A phenylalanine on a short helix is the most distinctive residue of this site, which lies on a DUF995 domain-containing protein from an unclassified Mesorhizobium. The starting design was a helical minibinder of 94 residues. Every structure here was predicted, and every outcome was computed from those structures rather than measured.

Target: MALSGVAQAAGAGSPAAAQAGTTPTAFELQLFYADRTWNWEDGAAYFAQDRRMRAWTSKPGSTSFAEGTWHLSNDGKMCMELVWRSTAYTAQPIRTCFSHRVLNGTVQQRRDPDGRWYSFRHASDNSADELKKIQAGDTRSVDFEKARKLVDPKS

Starting design: MSLRERLRKAFKEVAKARLGRLLPKDKHEKLSKFIDDFFDKNEDFEEFFEEAYEKIKDNPDLTDEELAEEAEEALSEFPGEHGDKFIKKLRKAI

Backbone model:
Amino acid sequence: MALSGVAQAAGAGSPAAAQAGTTPTAFELQLFYADRTWNWEDGAAYFAQDRRMRAWTSKPGSTSFAEGTWHLSNDGKMCMELVWRSTAYTAQPIRTCFSHRVLNGTVQQRRDPDGRWYSFRHASDNSADELKKIQAGDTRSVDFEKARKLVDPKS
Amino acid sequence: MSLRERLRKAFKEVAKARLGRLLPKDKHEKLSKFIDDFFDKNEDFEEFFEEAYEKIKDNPDLTDEELAEEAEEALSEFPGEHGDKFIKKLRKAI
């Protein structure tokens, strides 16, 4: 190999298909989402087994909750279809999708359509993995009910 | 080995490879055991498996690669209540 000393050519060791990664199916993505709570700094979302979901967010001066559905597709996406409510408004339904791929032993995720790919689960344990924010079960139901009562106390 | 046995093996190998990539390596032994047991014994899978087998039973000359492709496509369509049951059981086993 005349250019074996060129690190990128020799160091690339893997075929192009391996670098492109593979896409998990809807069946496979259930491992991550079904009957799970995805936590974030100012809120959380619960993904029920029957494909219903609910979420809440609470920032200073701004509390909202949402209800809707989630679904998985064989092109590696998890999509949420949510109606957000606050004391000031009921939003139009909004669809938010996350794409997934497996590349070099790492599961990566992005917010569609133009988010950057970040590590959802590294090949080895990593505290920065987004998957670590997902817990088994409906673990934030009390916080959801607080948000809902603030926004809609009669329901 | 029979075409039926080859197809069942293809389902097991594809499921192990694809789900294994989503799970940490220390779960892979339990995953493999669960996949073998589930695909050998589970009634809901057997109905699904029979449908997949019926599609290819007249083609005994299919290669192992072609059988793997058939299994991969079929597993991508193993959704709904059967997929939910599968995932619940898998989570308990690993």
């Amino acid at each position: 190999m005349a250019l074996s000393g060129v690190a990128q050519a020799a160091g690339a060791g893997s075929p192009a298909a391996a670098q492109a990664g593979t896409t998990p199916t809807a069946f496979e993505l259930q491992l991550f989402y079904a009957d799970r709570t995805w936590n974030w700094e100012d809120g959380a979302a619960y993904f029920a087994q029957d494909r219903r979901m609910r979420a809440w967010t609470s920032k200073p001066g701004s509390t909202s909750f949402a209800e809707g559905t989630w679904h998985l597709s064989n092109d590696g996406k998890m999509c949420m279809e949510l109606v957000w409510r606050s004391t000031a408004y009921t939003a139009q339904p909004i669809r938010t999708c996350f794409s997934h791929r497996v590349l070099n032993g790492t599961v990566q995720q992005r917010r569609d359509p133009d988010g950057r790919w970040y590590s959802f689960r590294h090949a080895s344990d990593n505290s920065a993995d987004e998957l670590k924010k997902i817990q088994a079960g409906d673990t934030r139901s009390v916080d959801f009910e607080k948000a809902r009562k603030l926004v809609d106390p009669k329901s | 080995m029979s075409l039926r046995e080859r197809l069942r093996k293809a389902f097991k190998e594809v499921a192990k490879a694809r789900l294994g990539r989503l799970l940490p390596k220390d779960k892979h032994e339990k995953l493999s055991k669960f996949i073998d047991d589930f695909f050998d014994k589970n009634e809901d899978f057997e109905e699904f498996f029979e449908e997949a087998y019926e599609k290819i039973k007249d083609n005994p000359d299919l290669t192992d690669e072609e059988l793997a492709e058939e299994a991969e496509e079929a597993l991508s369509e193993f959704p709904g209540e059967h997929g939910d049951k599968f995932i619940k059981k898998l989570r308990k086993a690993i």

The target's Phe27 shares its helix with Glu28, Gln30, Leu31 and Phe32, and is flanked by loops and strands. The binder approached this surface mainly through the end of helix 1 and the side of helix 5. Each design was made from the running best and compared with it.

## Design 1: Ser76Gln and Arg91Asp

Together, Ser76Gln and Arg91Asp were predicted to be deleterious. Arg91, in binder helix 5, had hydrogen-bonded to the target backbone at Gln30, Leu31 and Ala34, despite lying near the like-charged Arg36. Aspartate traded those bonds for a salt bridge with Arg36. In helix 4, Gln76 still touched the target's Thr25 and Asn74 but lacked serine's backbone hydrogen bond to Asn74. Either loss could have mattered.

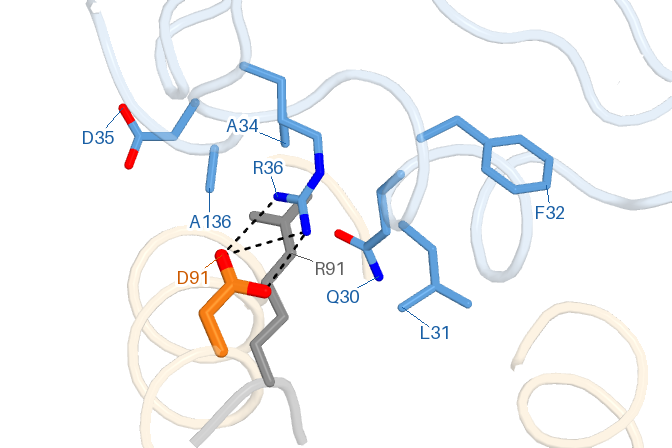
Arg91Asp near the target's Gln30, Leu31, Ala34 and Arg36, with the old side chain in gray, the new one in orange and target residues in blue. Here and below, any dashes link polar atoms that lie close in one sampled model; the description keeps to bonds found in a majority of the models.

## Design 2: Arg21Leu

Arg21Leu was predicted to be beneficial, and this design became the running best. Leucine kept the helix 1 arginine's contact with the target's Thr22 and Val102, while giving up hydrogen bonds to Thr22 and, through the backbone, Arg121. Lost bonds do not explain a gain, but removing a positive charge near Arg121 may have helped.

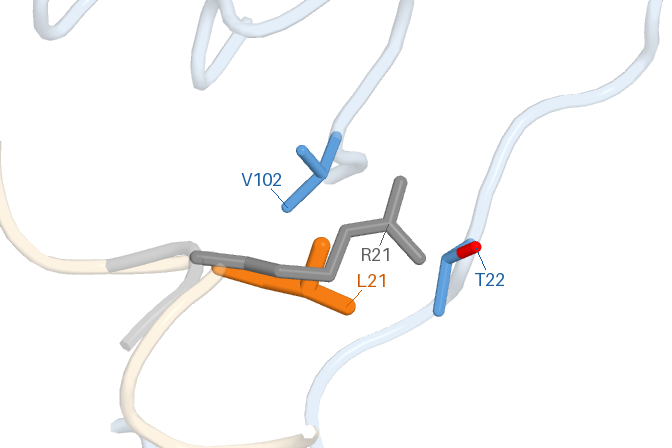
Arg21Leu beside the target's Thr22 and Val102.

## Design 3: Glu73Lys

The prediction for Glu73Lys was neutral, so it was not kept. Neither side chain at this helix 4 position made lasting contact with the target, which probably explains why the charge could be reversed.

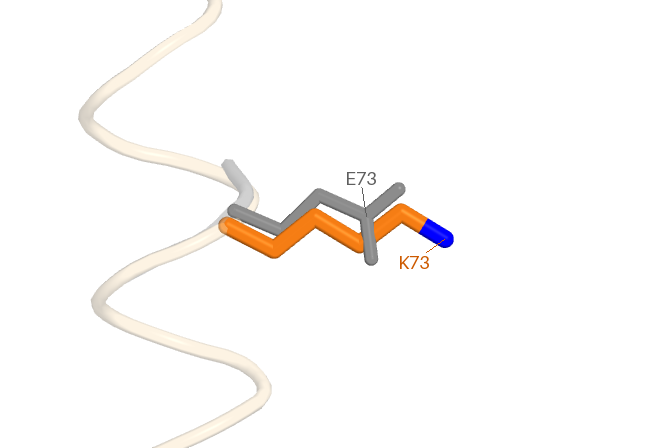
Glu73Lys, with no target residue near enough to be drawn.

## Design 4: Leu22Gly

Leu22Gly was predicted to be strongly deleterious. At the end of binder helix 1, leucine had nestled against the target's Glu28, Leu31 and Phe32, whereas glycine only grazed Phe32 and Arg121. The binder's Ala15 and Leu19 gained contact with the target helix, but Arg91 lost its bond to Gln30. Removing the side chain probably left a hydrophobic patch unfilled, and glycine may also have loosened the helix.

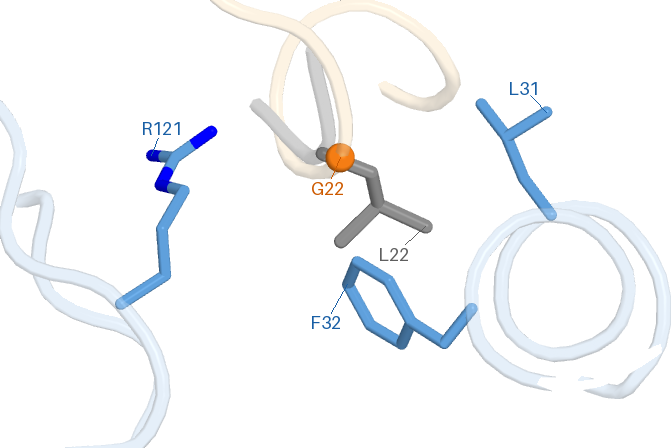
Leu22Gly near the target's Leu31, Phe32 and Arg121, with the old binder superimposed on the new pose.

## Design 5: Leu21Ala and Phe86Tyr

The pairing of Leu21Ala with Phe86Tyr was predicted to be beneficial, and both were carried into the new running best. Ala21 gave up contact with the target's Thr22 and Val102 but restored the backbone hydrogen bond to Arg121. In helix 5, Tyr86 lay against the target's Phe27, as phenylalanine had. The binder's Pro79 replaced Phe78 against that ring, and Ser76 left the target's Thr25. This design alone could not divide the credit.

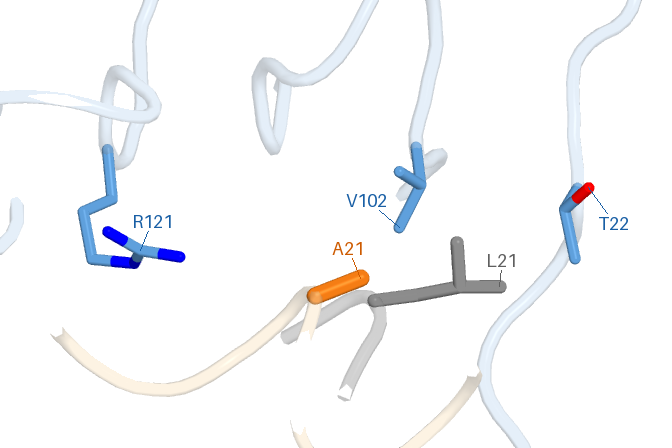
Leu21Ala with the target's Thr22, Val102 and Arg121.

## Design 6: Ser76Gly

Ser76Gly came out neutral in the prediction and was set aside. Serine and glycine both made the backbone hydrogen bond to the target's Asn74. Such a bond needs no binder side chain, so serine appeared to add little.

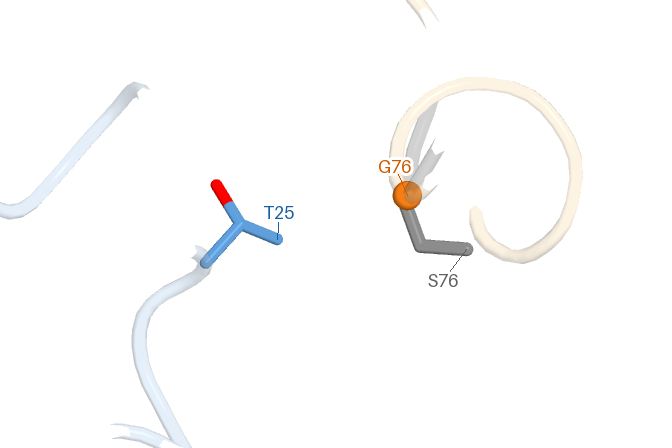
Ser76Gly beside the target's Thr25.

## Design 7: Tyr86Phe

Reverting with Tyr86Phe was predicted to be deleterious. Both rings met the target's Phe27, but with phenylalanine the binder's Phe78 again displaced Pro79 there, and Ser76 returned to the target's Thr25. Since Ala21 stayed in place, this isolated a benefit of tyrosine. No hydrogen bond from its hydroxyl to the target was seen, so it may have acted by positioning the neighboring binder loop.

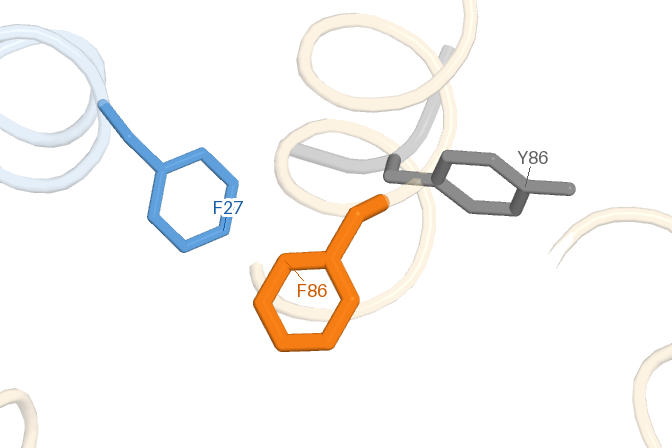
Tyr86Phe against the target's Phe27, with the old binder overlaid on the new pose.

## Design 8: Leu22Tyr and Pro79Leu

Combining Leu22Tyr and Pro79Leu was predicted to be strongly deleterious. Tyr22 kept the target's Glu28 and Phe32, reached Pro24 and Val102, and hydrogen-bonded to Thr22 and, through the backbone, Arg121, but it lost Leu31. Leu79 touched the target's Phe27 as proline had. Meanwhile, the binder's Tyr86 left Phe27 and Ser76 lost its bond to Asn74. The bulky ring or a loop freed of its proline could have disturbed the fit.

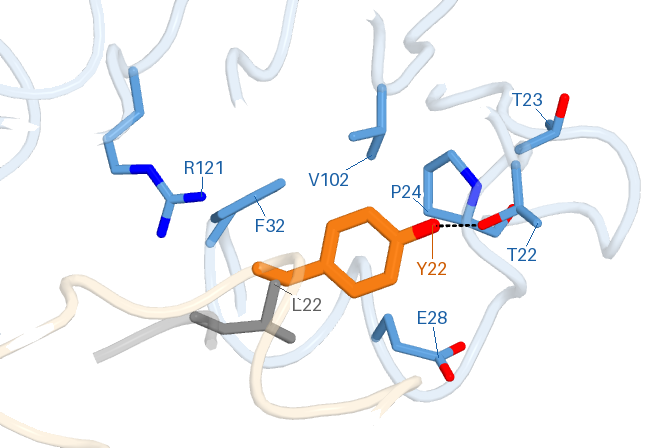
Leu22Tyr among the target's Thr22, Pro24, Glu28, Phe32, Val102 and Arg121.

## Design 9: Asp84Leu

A deleterious effect was predicted for Asp84Leu. The aspartate in binder helix 5 had formed a salt bridge with the target's Arg51. Leucine rested against the target's Gln49 instead, and the binder's Lys88 switched from simple contact with Gln49 to a hydrogen bond. This polar edge seemed better served by a charge partner than by a hydrophobic side chain.

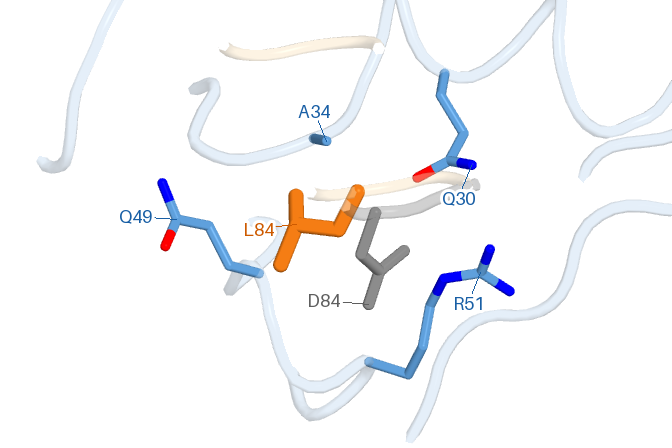
Asp84Leu near the target's Gln49 and Arg51.

## Design 10: Leu19Ile and Arg91Glu

Leu19Ile and Arg91Glu were jointly predicted to be deleterious. In helix 1, Leu19 had leaned on the target's Glu28, while the β-branched isoleucine only brushed Phe27, Glu28 and Leu31. Glu91 paired with the target's Arg36 but lost the backbone bonds to Gln30, Leu31 and Ala34. That echoed design 1, though a second mutation again shared the blame.

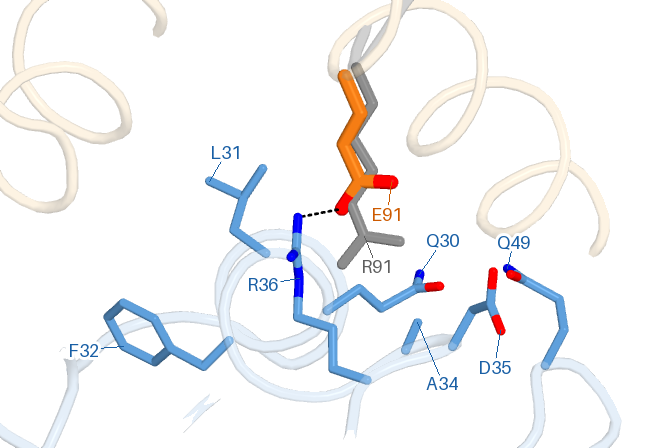
Arg91Glu with the target's Gln30, Leu31, Ala34 and Arg36.

## Design 11: Glu73Lys

Glu73Lys, now in the binder carrying Ala21 and Tyr86, was again predicted to be neutral and was not adopted. The position still had no stable partner on the target, whichever charge it bore.

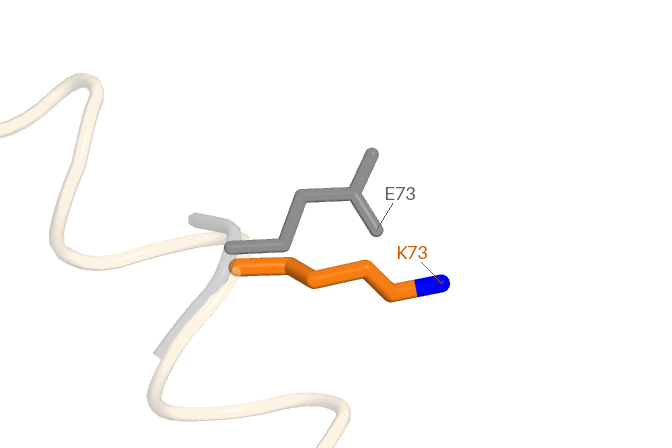
Glu73Lys, too far from the target for any of its residues to be shown.

## Design 12: Arg18Leu

The prediction for Arg18Leu was strongly deleterious. Arg18, in binder helix 1, had made a salt bridge with the target's Glu28 and a hydrogen bond to the backbone of Thr23. Leucine could make neither, although it touched Phe27 and Glu28. The binder shifted, gaining contacts with the target's Phe27 and Val107, while its Leu22 left Leu31 and its Ile87 left Phe27. The arginine's polar bonds probably held helix 1 in register.

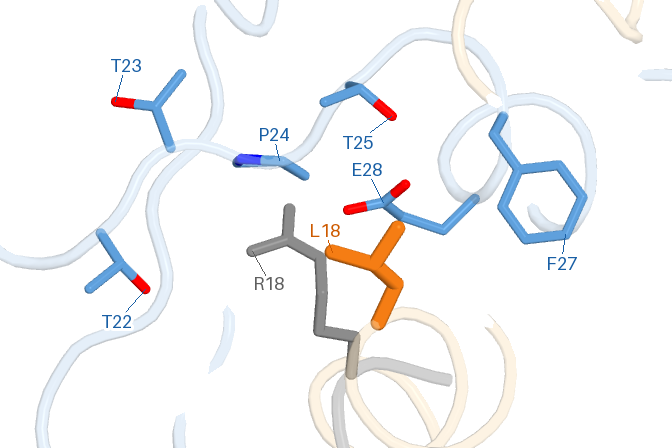
Arg18Leu near the target's Thr23, Phe27 and Glu28.

## Design 13: Leu90Ile

With Leu90Ile the predicted effect was neutral, and the running best stood. Leucine in helix 5 had only skimmed the target's Leu31, and isoleucine settled against Phe27 instead. Either aliphatic shape seemed acceptable, and the added contact brought no clear gain.

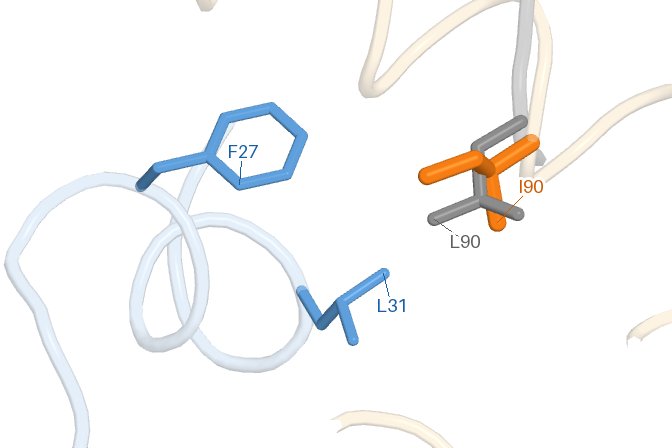
Leu90Ile beside the target's Phe27 and Leu31.

## Design 14: Glu73Lys and Ser76Gly

Glu73Lys and Ser76Gly were predicted to be neutral in combination, as each had been alone, and neither was kept. Lys73 stayed clear of the target, and Gly76 preserved the backbone hydrogen bond to the target's Asn74.

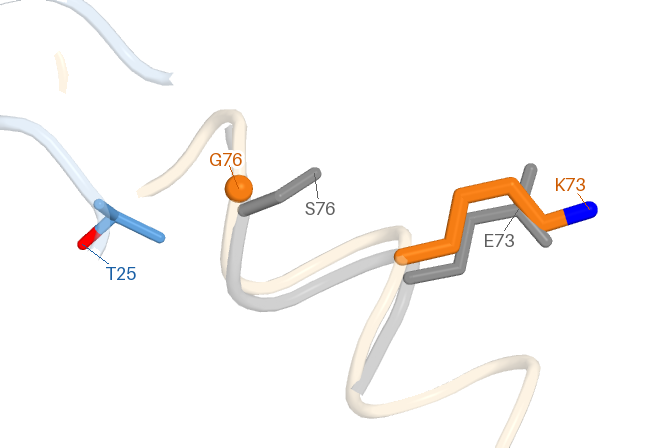
Ser76Gly and Glu73Lys, with the target's Thr25.

## Design 15: Arg91Ala

Arg91Ala was predicted to be strongly deleterious. Alanine hardly reached the target's Arg36 and made none of the backbone bonds to Gln30, Leu31 and Ala34. The binder's Leu22 and Ile87 also lost the target's Leu31, and Lys88 lost Gln49. This single mutation showed the arginine's predicted value. It probably capped carbonyls at the end of the target helix, which outweighed any repulsion from Arg36.

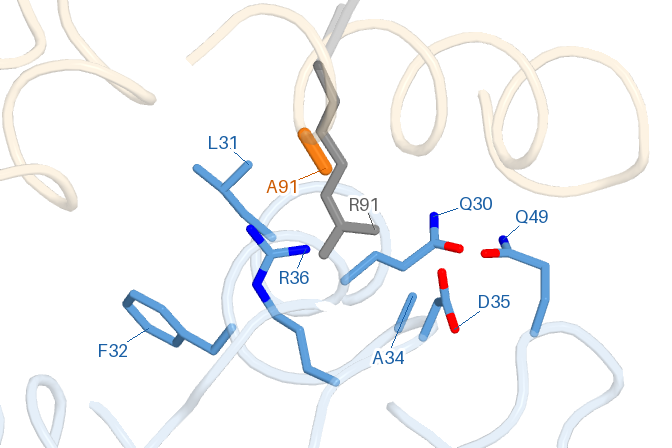
Arg91Ala facing the target's Gln30, Leu31, Ala34 and Arg36.

## Design 16: Leu23Glu and Ile87Ser

For Leu23Glu with Ile87Ser, the predicted outcome was strongly deleterious. Leu23, in the loop after helix 1, had covered the target's Leu31, and Ile87 in helix 5 had spanned Phe27, Gln30 and Leu31. Both polar replacements made only glancing contact. The binder's Leu22 also left Leu31, although Tyr86 reached it. Loss of hydrophobic cover was the likely cause, but the two mutations were not tested separately.

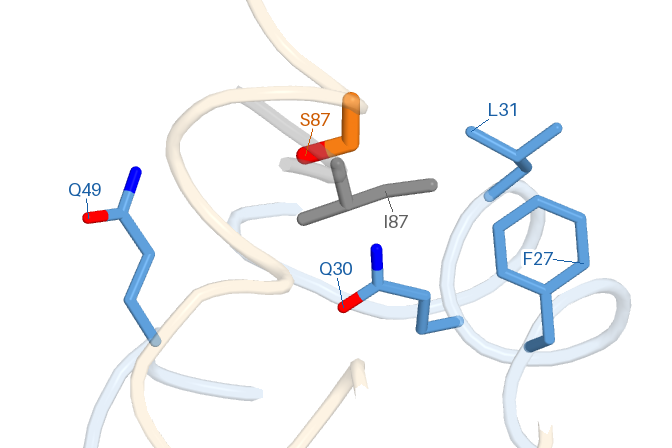
Ile87Ser near the target's Phe27, Gln30 and Leu31.

## Design 17: Ala17Val and Tyr86Phe

Ala17Val together with Tyr86Phe was predicted to be deleterious. Position 17, in binder helix 1, had no persistent target contact with either residue. Phe86 kept the target's Phe27, while the binder's Phe78 returned to that ring and Ser76 to the target's Thr25. The resemblance to design 7 suggested that losing tyrosine was enough to explain the result.

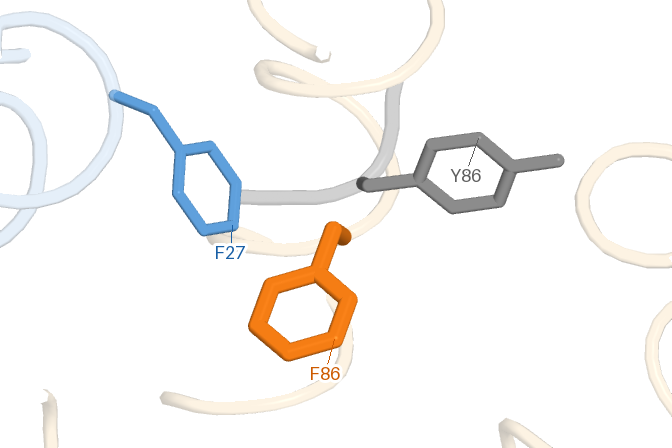
Tyr86Phe next to the target's Phe27.

## Design 18: Leu19Lys and Leu22Tyr

A strongly deleterious outcome was predicted for Leu19Lys with Leu22Tyr. The binder's Leu19 had touched the target's Glu28, and Leu22 had met Glu28, Leu31 and Phe32. The mutant could not be placed reliably on the target, so its contacts could not be interpreted. Both designs with Tyr22 fared badly, which cast suspicion on it without isolating it.

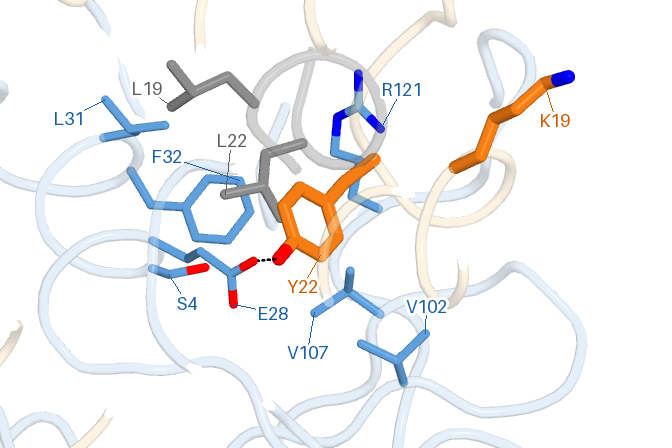
Leu22Tyr and Leu19Lys, with target residues including Glu28, Leu31, Phe32 and Arg121.

## What the predictions favored

Design 5 was the best overall. It differed from the start by Arg21Ala and Phe86Tyr, was predicted to be far better, and had a confidently modelled interface.

Final design: MSLRERLRKAFKEVAKARLGALLPKDKHEKLSKFIDDFFDKNEDFEEFFEEAYEKIKDNPDLTDEELAEEAEEALSEFPGEHGDKYIKKLRKAI

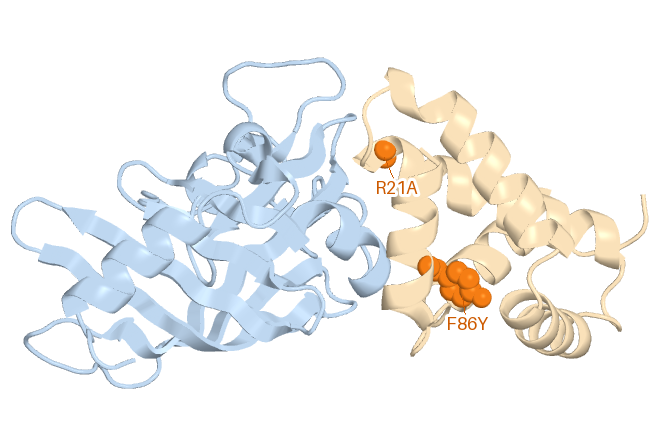
The final complex, with the target in pale blue, the binder in pale orange and side chains that differ from the start as orange spheres.

The predictions favored hydrophobic cover over the target's Phe27, Leu31 and Phe32. The binder supplied it with Leu22, Leu23 and Ile87, although the last two were only changed together, and with Tyr86, which outperformed phenylalanine. Contact between binder position 22 and the target's Leu31 disappeared in every strongly deleterious design that could be placed.

Around this core, the predictions favored specific polar partners: binder Arg18 for the target's Glu28 and Thr23 backbone, Arg91 for the backbone of Gln30, Leu31 and Ala34, and Asp84 for Arg51. The uncharged residues tried at binder position 21 were preferred to arginine, while positions 73, 76 and 90 tolerated lysine, glycine and isoleucine, respectively.

The changes to avoid, by these predictions, were replacing the polar anchors with nonpolar residues and stripping hydrophobic side chains from the core. Designs with tyrosine at binder position 22, or with an acid at 91 facing the target's Arg36, were also disfavored, though each carried a second mutation.